Point mutations in a minibinder against a SnoaL-like protein

The target is a SnoaL-like domain-containing protein from Actinomycetes, and the sequence used here may cover only one domain of it. The site considered is a helical stretch with neighboring loops.

Target sequence: MDERGARAIVEEMLRRQQAGDDTFLDELVAVDMVNHAAGPQGRSGLAWILRTIDHDLGPVTLGQHHLIGNGDTVAQHLTLHGTHRESTMPLLADVPPSGRPTSWTFIHIWRVADEIIVEHWACRDDMGLLEQVRG

Starting binder sequence: MTFTFEDVVSALKEIPSATEEEKEKFAKLFKEYIEKEGKSLENLTLDDLFDFTLVFLKFQTLVVEVANVLERRAAEAAQ

A model of the two together, with the target as the first chain:
Amino acid sequence: MDERGARAIVEEMLRRQQAGDDTFLDELVAVDMVNHAAGPQGRSGLAWILRTIDHDLGPVTLGQHHLIGNGDTVAQHLTLHGTHRESTMPLLADVPPSGRPTSWTFIHIWRVADEIIVEHWACRDDMGLLEQVRG
Amino acid sequence: MTFTFEDVVSALKEIPSATEEEKEKFAKLFKEYIEKEGKSLENLTLDDLFDFTLVFLKFQTLVVEVANVLERRAAEAAQ
Repeated sequence: MDERGARAIVEEMLRRQQAGDDTFLDELVAVDMVNHAAGPQGRSGLAWILRTIDHDLGPVTLGQHHLIGNGDTVAQHLTLHGTHRESTMPLLADVPPSGRPTSWTFIHIWRVADEIIVEHWACRDDMGLLEQVRG
Repeated sequence: MTFTFEDVVSALKEIPSATEEEKEKFAKLFKEYIEKEGKSLENLTLDDLFDFTLVFLKFQTLVVEVANVLERRAAEAAQ
């Protein structure tokens, strides 16, 4: 897949996420997606991560800053905006719900094969999130 | 995708990382959770599994492993 095609898939995933259209999981993410970042494997692992984030920090909005493609690989720099209303995800398990607004910045790296996301990496500003909610 | 409680029990058997005691406890608590919510054991979705983890946090990993088995089975059946 060329760079333009891979970027288009990641942009479509973002568009569906922002629209609340969860069909992107079934249509754009491989069942056996390999996750190199924190959290579980596969499409169901990604689905669980997103559901947990929405539960703890939702309603969320996503602000994309950069989208950089090279071949079949796309780096996506974005910030997740929310409110800390629950603490069920592992990162927040020992932090009581604070009610504070949150800004949580990620760089995701996605690999796309045959119009399907098959692999994921991430760097997460977890310390920034914790500083915001522990205050 | 929909599945039954028996599909969940069957999927648990494929998960080598959990002990038989953990699998039995998971199955018991999940069944009780579904019944308490007034939901059918014959028409479950992945959301039912994920919601279960929000109440029983210790099963987060096992739920995703079960979900991955169920998703793989569904993908193979669609072949």

On the target, the helical part of the site comprises Arg43, Ser44, Gly45, Ala47, Trp48, Arg51, Thr52, His55 and Pro90, while the loops contribute Val31, Asp32, Pro40, Gln41, Gly42 and Thr88. The binder is a helical protein of 79 residues that, at the outset, cannot be placed on the target with confidence. All structures and binding outcomes described here come from computation, and none has been measured. Each design adds one binder mutation to the best design so far and is compared with it.

Design 1. N68H replaces Asn68, in helix 4 of the binder, with histidine. The asparagine has no assignable contacts, since the starting binder has no reliable position. The predicted effect on binding is unfavorable. The variant is also unplaced, so contacts cannot explain the difference, and the starting design is kept.

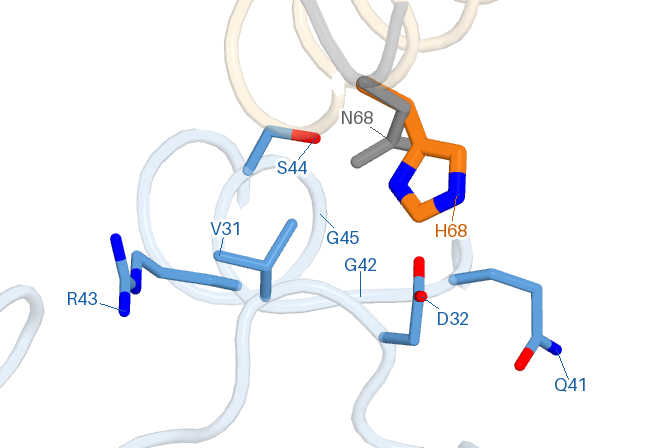
Close-up of N68H near target Val31, Asp32 and Gln41 through Gly45, with the old side chain in gray, the new one in orange and target residues in blue. Only one of the repeated predictions is pictured each time, with dashes for its possible hydrogen bonds; only those that persist from model to model count as bonds in the text.

Design 2. L54I exchanges Leu54 in binder helix 3, whose partners are likewise undefined, for its isomer isoleucine. Modelled engagement of the target wanes, and the position of the binder stays uncertain. Isoleucine branches close to the backbone and suits helices somewhat less well than leucine, which may contribute. The mutation is dropped.

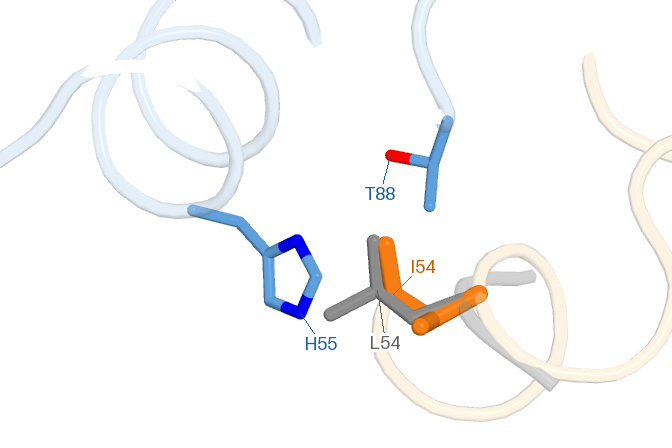
Close-up of L54I with target His55 and Thr88.

Design 3. K13E reverses the charge of Lys13, a residue in binder helix 1 with no established target partner. Set against the best design so far, the variant is predicted to bind worse. No dependable complex emerges to suggest a reason, and lysine is retained.

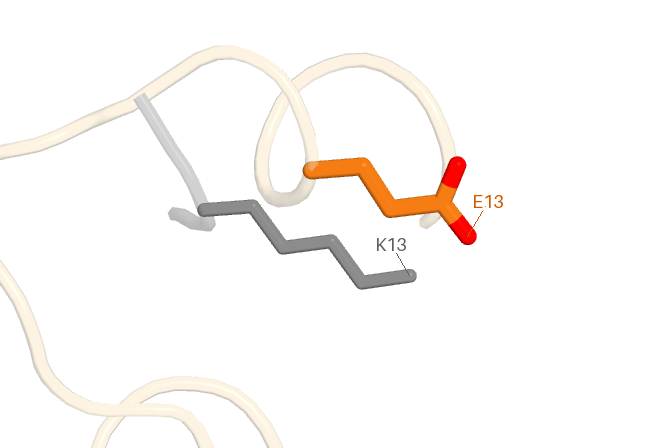
Close-up of K13E, with no target residue near enough to be drawn.

Design 4. D51Q puts a longer, neutral amide in place of Asp51 in binder helix 3, where no contacts can yet be assigned. The computed effect on binding is unfavorable. Loss of the negative charge could matter at a site that carries arginines, but the variant has no settled orientation in which to check this. The starting design remains the best so far.

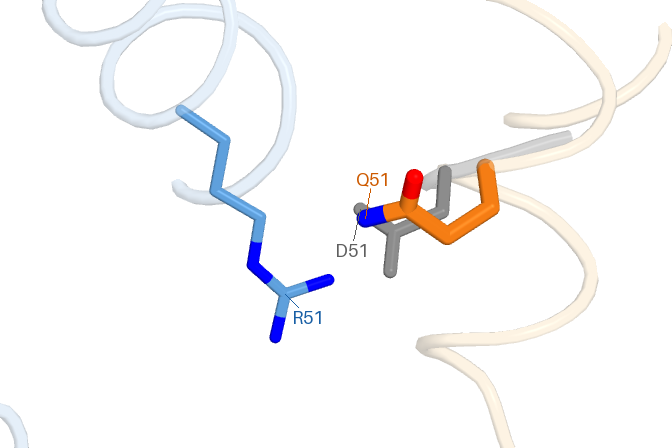
Close-up of D51Q with target Arg51.

Design 5. L57P introduces proline at Leu57, in the binder loop between helices 3 and 4. The leucine has no defined contacts. Predicted engagement of the target intensifies, and the binder now takes up a recognizable position on the site. Pro57 itself makes no persistent contact with the target, so its effect is probably indirect. Proline restricts backbone rotation and may fix the turn so that the two flanking helices meet the target together. L57P is carried forward.

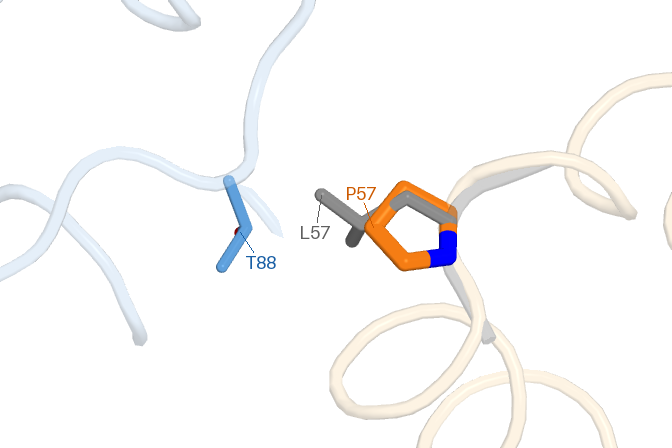
Close-up of L57P with target Thr88.

Design 6. D51N converts binder Asp51, which now forms a salt bridge with target Arg51, to a neutral amide of nearly the same shape. Relative to the best design so far, modelled binding is judged worse. Asn51 makes a hydrogen bond to the arginine in place of the salt bridge, and binder Asp47 no longer rests against that arginine. New packing of binder Thr53 on target Trp48 and of binder Val64 on target Ser44 does not make up the difference. Because shape changes so little, the missing charge is the likely cause, and aspartate stays.

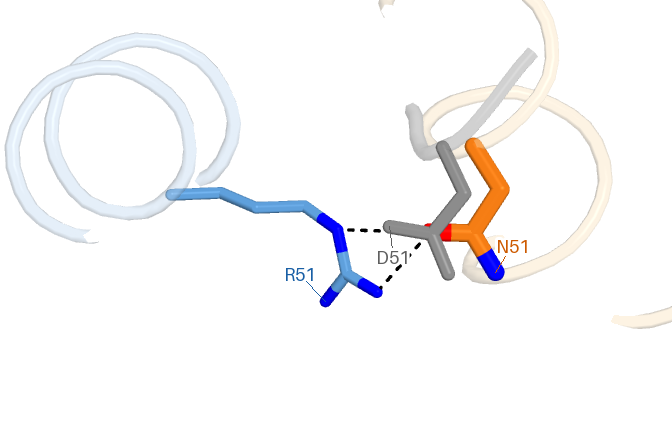
Close-up of D51N with target Arg51.

Design 7. L46N substitutes a polar side chain for Leu46 in binder helix 3, which only grazes target Ser44. The expected effect on binding is unfavorable. Asn46 brushes the same serine just as lightly, so the contacts leave the result unexplained. Asparagine may support the helix less well than leucine does. The mutation is not kept.

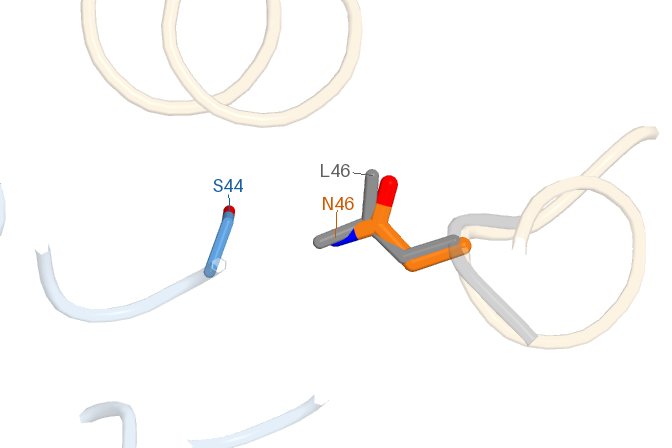
Close-up of L46N with target Ser44.

Design 8. D51Y places an aromatic ring at binder Asp51, the salt-bridge partner of target Arg51. Predicted engagement of the target falls sharply, and the binder can no longer be positioned reliably. Tyrosine can in principle stack against an arginine, but it lacks the negative charge and needs much more room, and both differences probably count here. The L57P design remains the best so far.

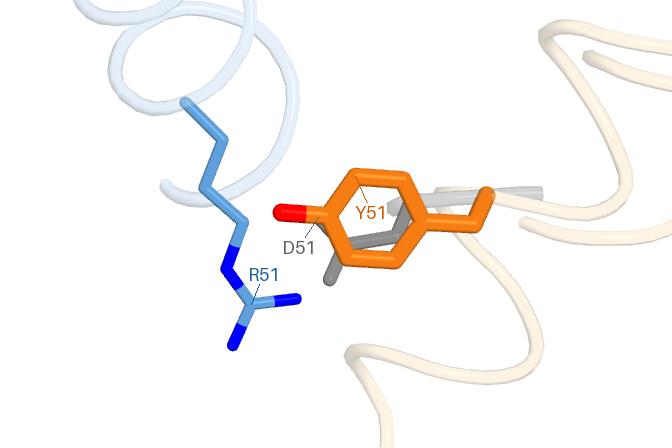
Close-up of D51Y with target Arg51.

Design 9. T53S removes a methyl group from Thr53 in binder helix 3, a residue that hydrogen-bonds to target Trp48. Compared with the best design so far, the variant is predicted to bind far better. Ser53 preserves the hydrogen bond, and the adjacent binder Leu54 gains contact with target Thr52. A plausible reading is that the methyl group crowds the interface, and that its removal lets helix 3 settle closer while the hydroxyl continues to serve the tryptophan. T53S is carried forward alongside L57P.

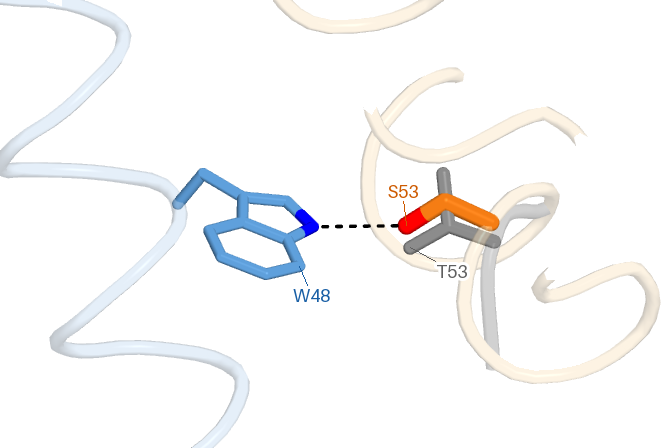
Close-up of T53S with target Trp48.

Design 10. E71D shortens Glu71, in binder helix 4, by one methylene group. The glutamate forms a salt bridge with target Arg43 but also lies close to the like charge of target Asp26. The predicted effect on binding is favorable. Asp71 keeps the salt bridge, adds a hydrogen bond to target Ser44 and no longer approaches Asp26 so closely. Two neighbors also gain hydrogen bonds, binder Ala67 through a backbone interaction with Ser44, and binder Asn68 to the backbone of that serine. The shorter acid appears to relieve repulsion and draw helix 4 into a better polar fit. E71D joins L57P and T53S in the best design so far.

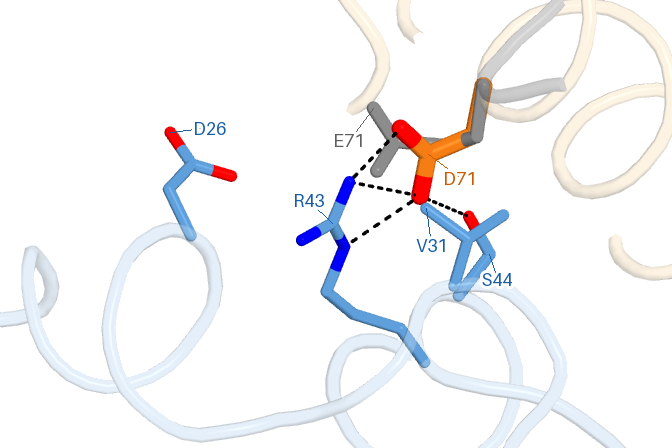
Close-up of E71D with target Asp26, Val31, Arg43 and Ser44.

Design 11. S53N replaces binder Ser53, hydrogen-bonded to target Trp48, with asparagine. Modelled engagement of the target wanes greatly, and the complex loses its defined arrangement. An amide can form hydrogen bonds too, but it is bulkier than the serine hydroxyl. Together with the preference for serine over threonine, this suggests that space beside the tryptophan is tight. Serine is retained.

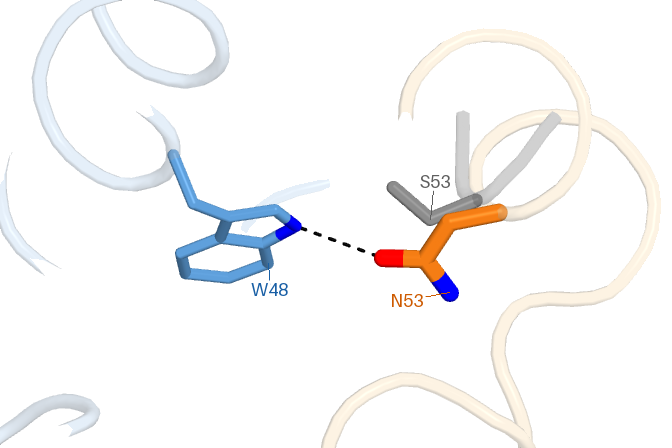
Close-up of S53N with target Trp48.

Design 12. S53K exchanges the same serine, with its hydrogen bond to target Trp48, for a long and positively charged lysine. Against the best design so far, computed binding is judged far worse. No trustworthy placement is found. Size is again the simplest explanation, and a positive charge may be an added liability on a surface that carries target Arg51. The mutation is discarded.

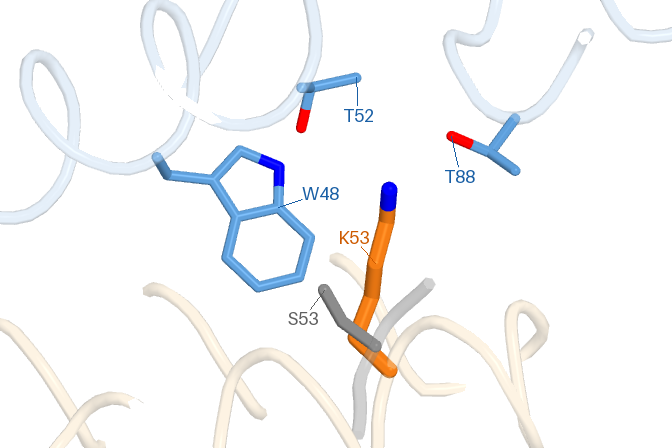
Close-up of S53K with target Trp48, Thr52 and Thr88.

Design 13. F50T puts a small polar residue at Phe50 in binder helix 3, whose ring lies across target Ser44, Ala47, Trp48 and Arg51. The predicted effect on binding is unfavorable. Thr50 still touches Trp48 and Arg51 but does not reach Ser44 or Ala47. The broad ring probably covers this face of the target helix in a way that a short side chain cannot, and phenylalanine stays.

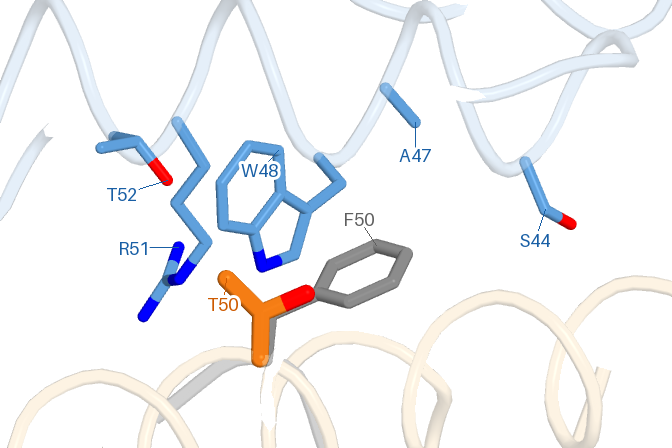
Close-up of F50T with target Ser44, Ala47, Trp48, Arg51 and Thr52.

Design 14. D51L swaps binder Asp51, still paired with target Arg51, for a nonpolar residue with a similar branching pattern. Expected engagement of the target drops steeply. Leu51 finds no lasting partner, and the losses spread along helix 3, as binder Asp47 separates from target Arg51, Phe50 from target Ser44, and Leu54 from target Thr52. The salt bridge seems to hold this whole helix in register. Every replacement tried here removes the charge and lowers predicted binding, and the two without an amide do the most harm. Aspartate is kept.

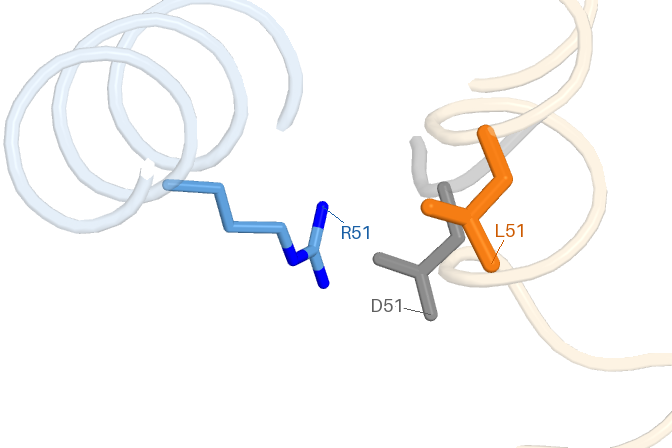
Close-up of D51L with target Arg51.

Design 15. Q60V introduces valine at Gln60 in binder helix 4. The glutamine leans against target Trp48 and hydrogen-bonds to the backbone of target Thr88. Compared with the best design so far, predicted binding is far worse, and the orientation of the binder becomes uncertain. Valine has neither the reach nor the polar tip needed to link the tryptophan with the Thr88 loop, and its branched shape may also fit poorly. The mutation is rejected.

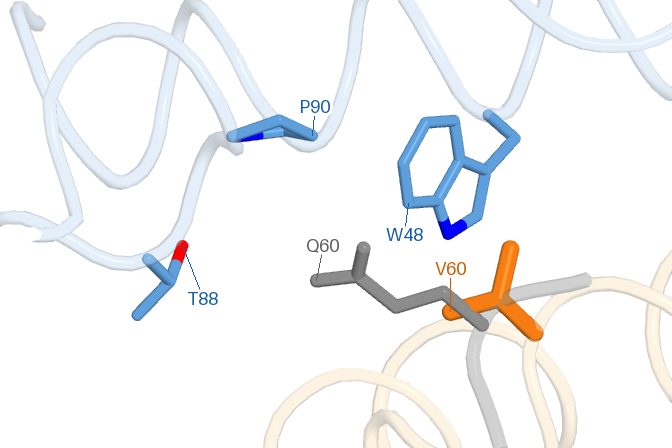
Close-up of Q60V with target Trp48, Thr88 and Pro90.

Design 16. D47N neutralizes Asp47 in binder helix 3, which both rests against target Arg51 and forms a salt bridge with it. The predicted effect on binding is essentially null. Asn47 gives up the salt bridge but keeps the packing. Since binder Asp51 is still available to pair with the arginine, the second charge appears dispensable, in contrast to the same substitution at position 51. With no clear gain, the best design so far is unchanged.

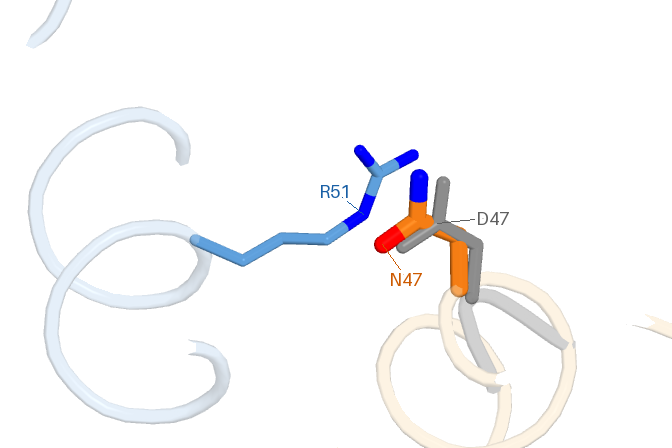
Close-up of D47N with target Arg51.

Design 17. S53Q replaces the hydroxyl of binder Ser53, the hydrogen-bond partner of target Trp48, with an amide on a flexible arm. Computed engagement of the target wanes severely, and no stable placement is predicted. Glutamine is neutral, so positive charge is not needed to explain a loss at this position. Threonine, asparagine, lysine and glutamine are all larger than serine and all fare much worse, which points to a limit on size. Serine stays.

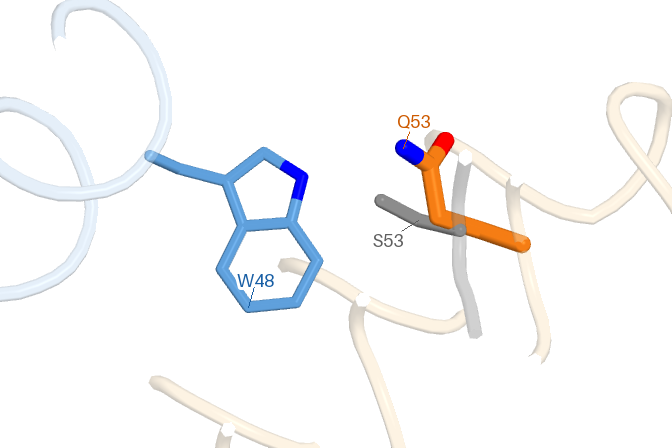
Close-up of S53Q with target Trp48.

Design 18. F50L substitutes an aliphatic side chain for binder Phe50, which covers target Ser44, Ala47, Trp48 and Arg51. Set against the best design so far, modelled binding is judged worse. Leu50 retains Ala47, Trp48 and Arg51 but loses Ser44. Binder Asp71 gains contact with target Val31, while binder Asp47 loses its packing on target Arg51, Leu54 leaves target Thr52, and Ala67 loses its backbone hydrogen bond to target Ser44. As with threonine, the smaller side chain spans less of the patch, so hydrophobic character alone seems insufficient. Phenylalanine is retained.

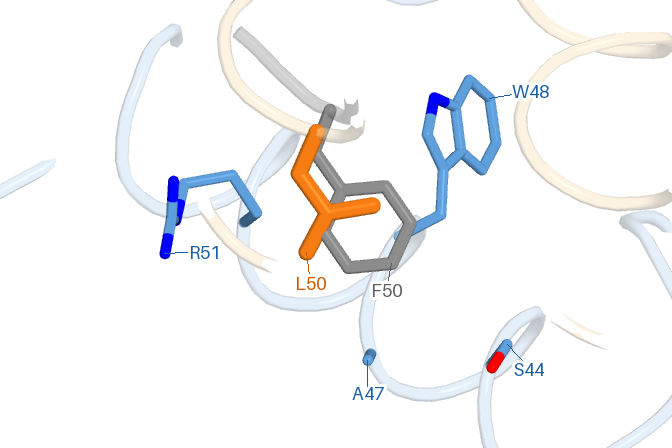
Close-up of F50L with target Ser44, Ala47, Trp48 and Arg51.

Design 19. Q60S shortens binder Gln60, which touches target Trp48 and hydrogen-bonds to the backbone of target Thr88, to serine. The predicted effect on binding is unfavorable. Ser60 stays in contact with the tryptophan, but the hydrogen bond is gone and binder Leu54 parts from target Thr52. Neither serine nor valine can bridge to the loop, which probably explains why both fall short. The milder loss with serine may reflect its small, polar side chain being easier to accommodate. Glutamine is kept.

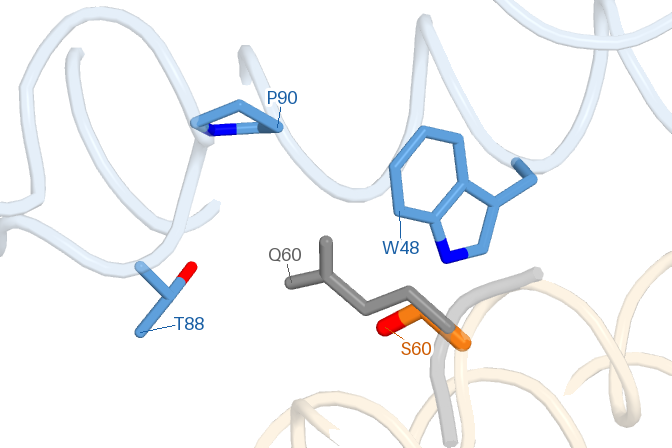
Close-up of Q60S with target Trp48, Thr88 and Pro90.

The best design overall is design 10, which combines L57P, T53S and E71D. It is predicted to bind far better than the starting design, and its interface is modelled with confidence.

Final binder sequence: MTFTFEDVVSALKEIPSATEEEKEKFAKLFKEYIEKEGKSLENLTLDDLFDFSLVFPKFQTLVVEVANVLDRRAAEAAQ

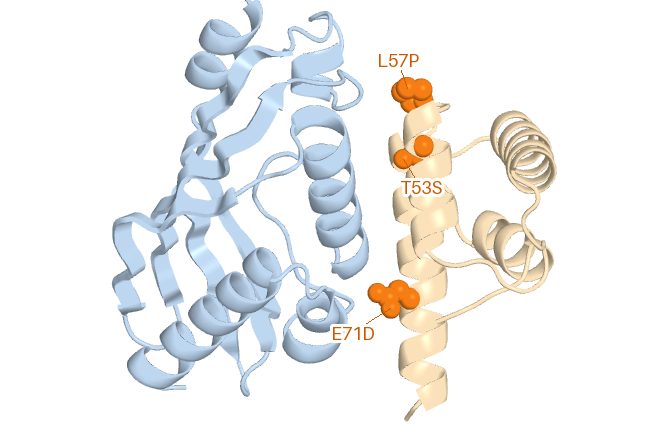
The whole final complex, with the target in pale blue, the binder in pale orange and the side chains that differ from the start as orange spheres.

For this target, the predictions favor a binder that brings helices 3 and 4 against the surface running from Arg43 to His55, with proline at position 57 in the connecting loop. On binder helix 3, they favor a broad aromatic ring at position 50 to cover target Ser44, Ala47, Trp48 and Arg51, an aspartate at 51 to pair with target Arg51, and a small hydroxyl residue, serine, at 53 to hydrogen-bond with target Trp48. Binder Leu54 adds nonpolar contact with target Thr52 and His55, while position 47 accepts either aspartate or asparagine.

On binder helix 4, the predictions favor the long polar side chain of Gln60, which links target Trp48 to the Thr88 backbone, and a short acid at 71 that reaches target Arg43 and Ser44 while staying clear of target Asp26. Between them, binder Val64 lies against target Pro40 and Trp48, Ala67 makes a backbone hydrogen bond with target Ser44, and Asn68 hydrogen-bonds to the backbone of target Gln41 and Ser44, although these positions are not tested in the placed complex. The changes the predictions most disfavor are side chains larger than serine at binder position 53, loss of the charge at 51, particularly to a nonpolar or aromatic residue, and shortening at 60, especially to valine, followed by smaller side chains at 50.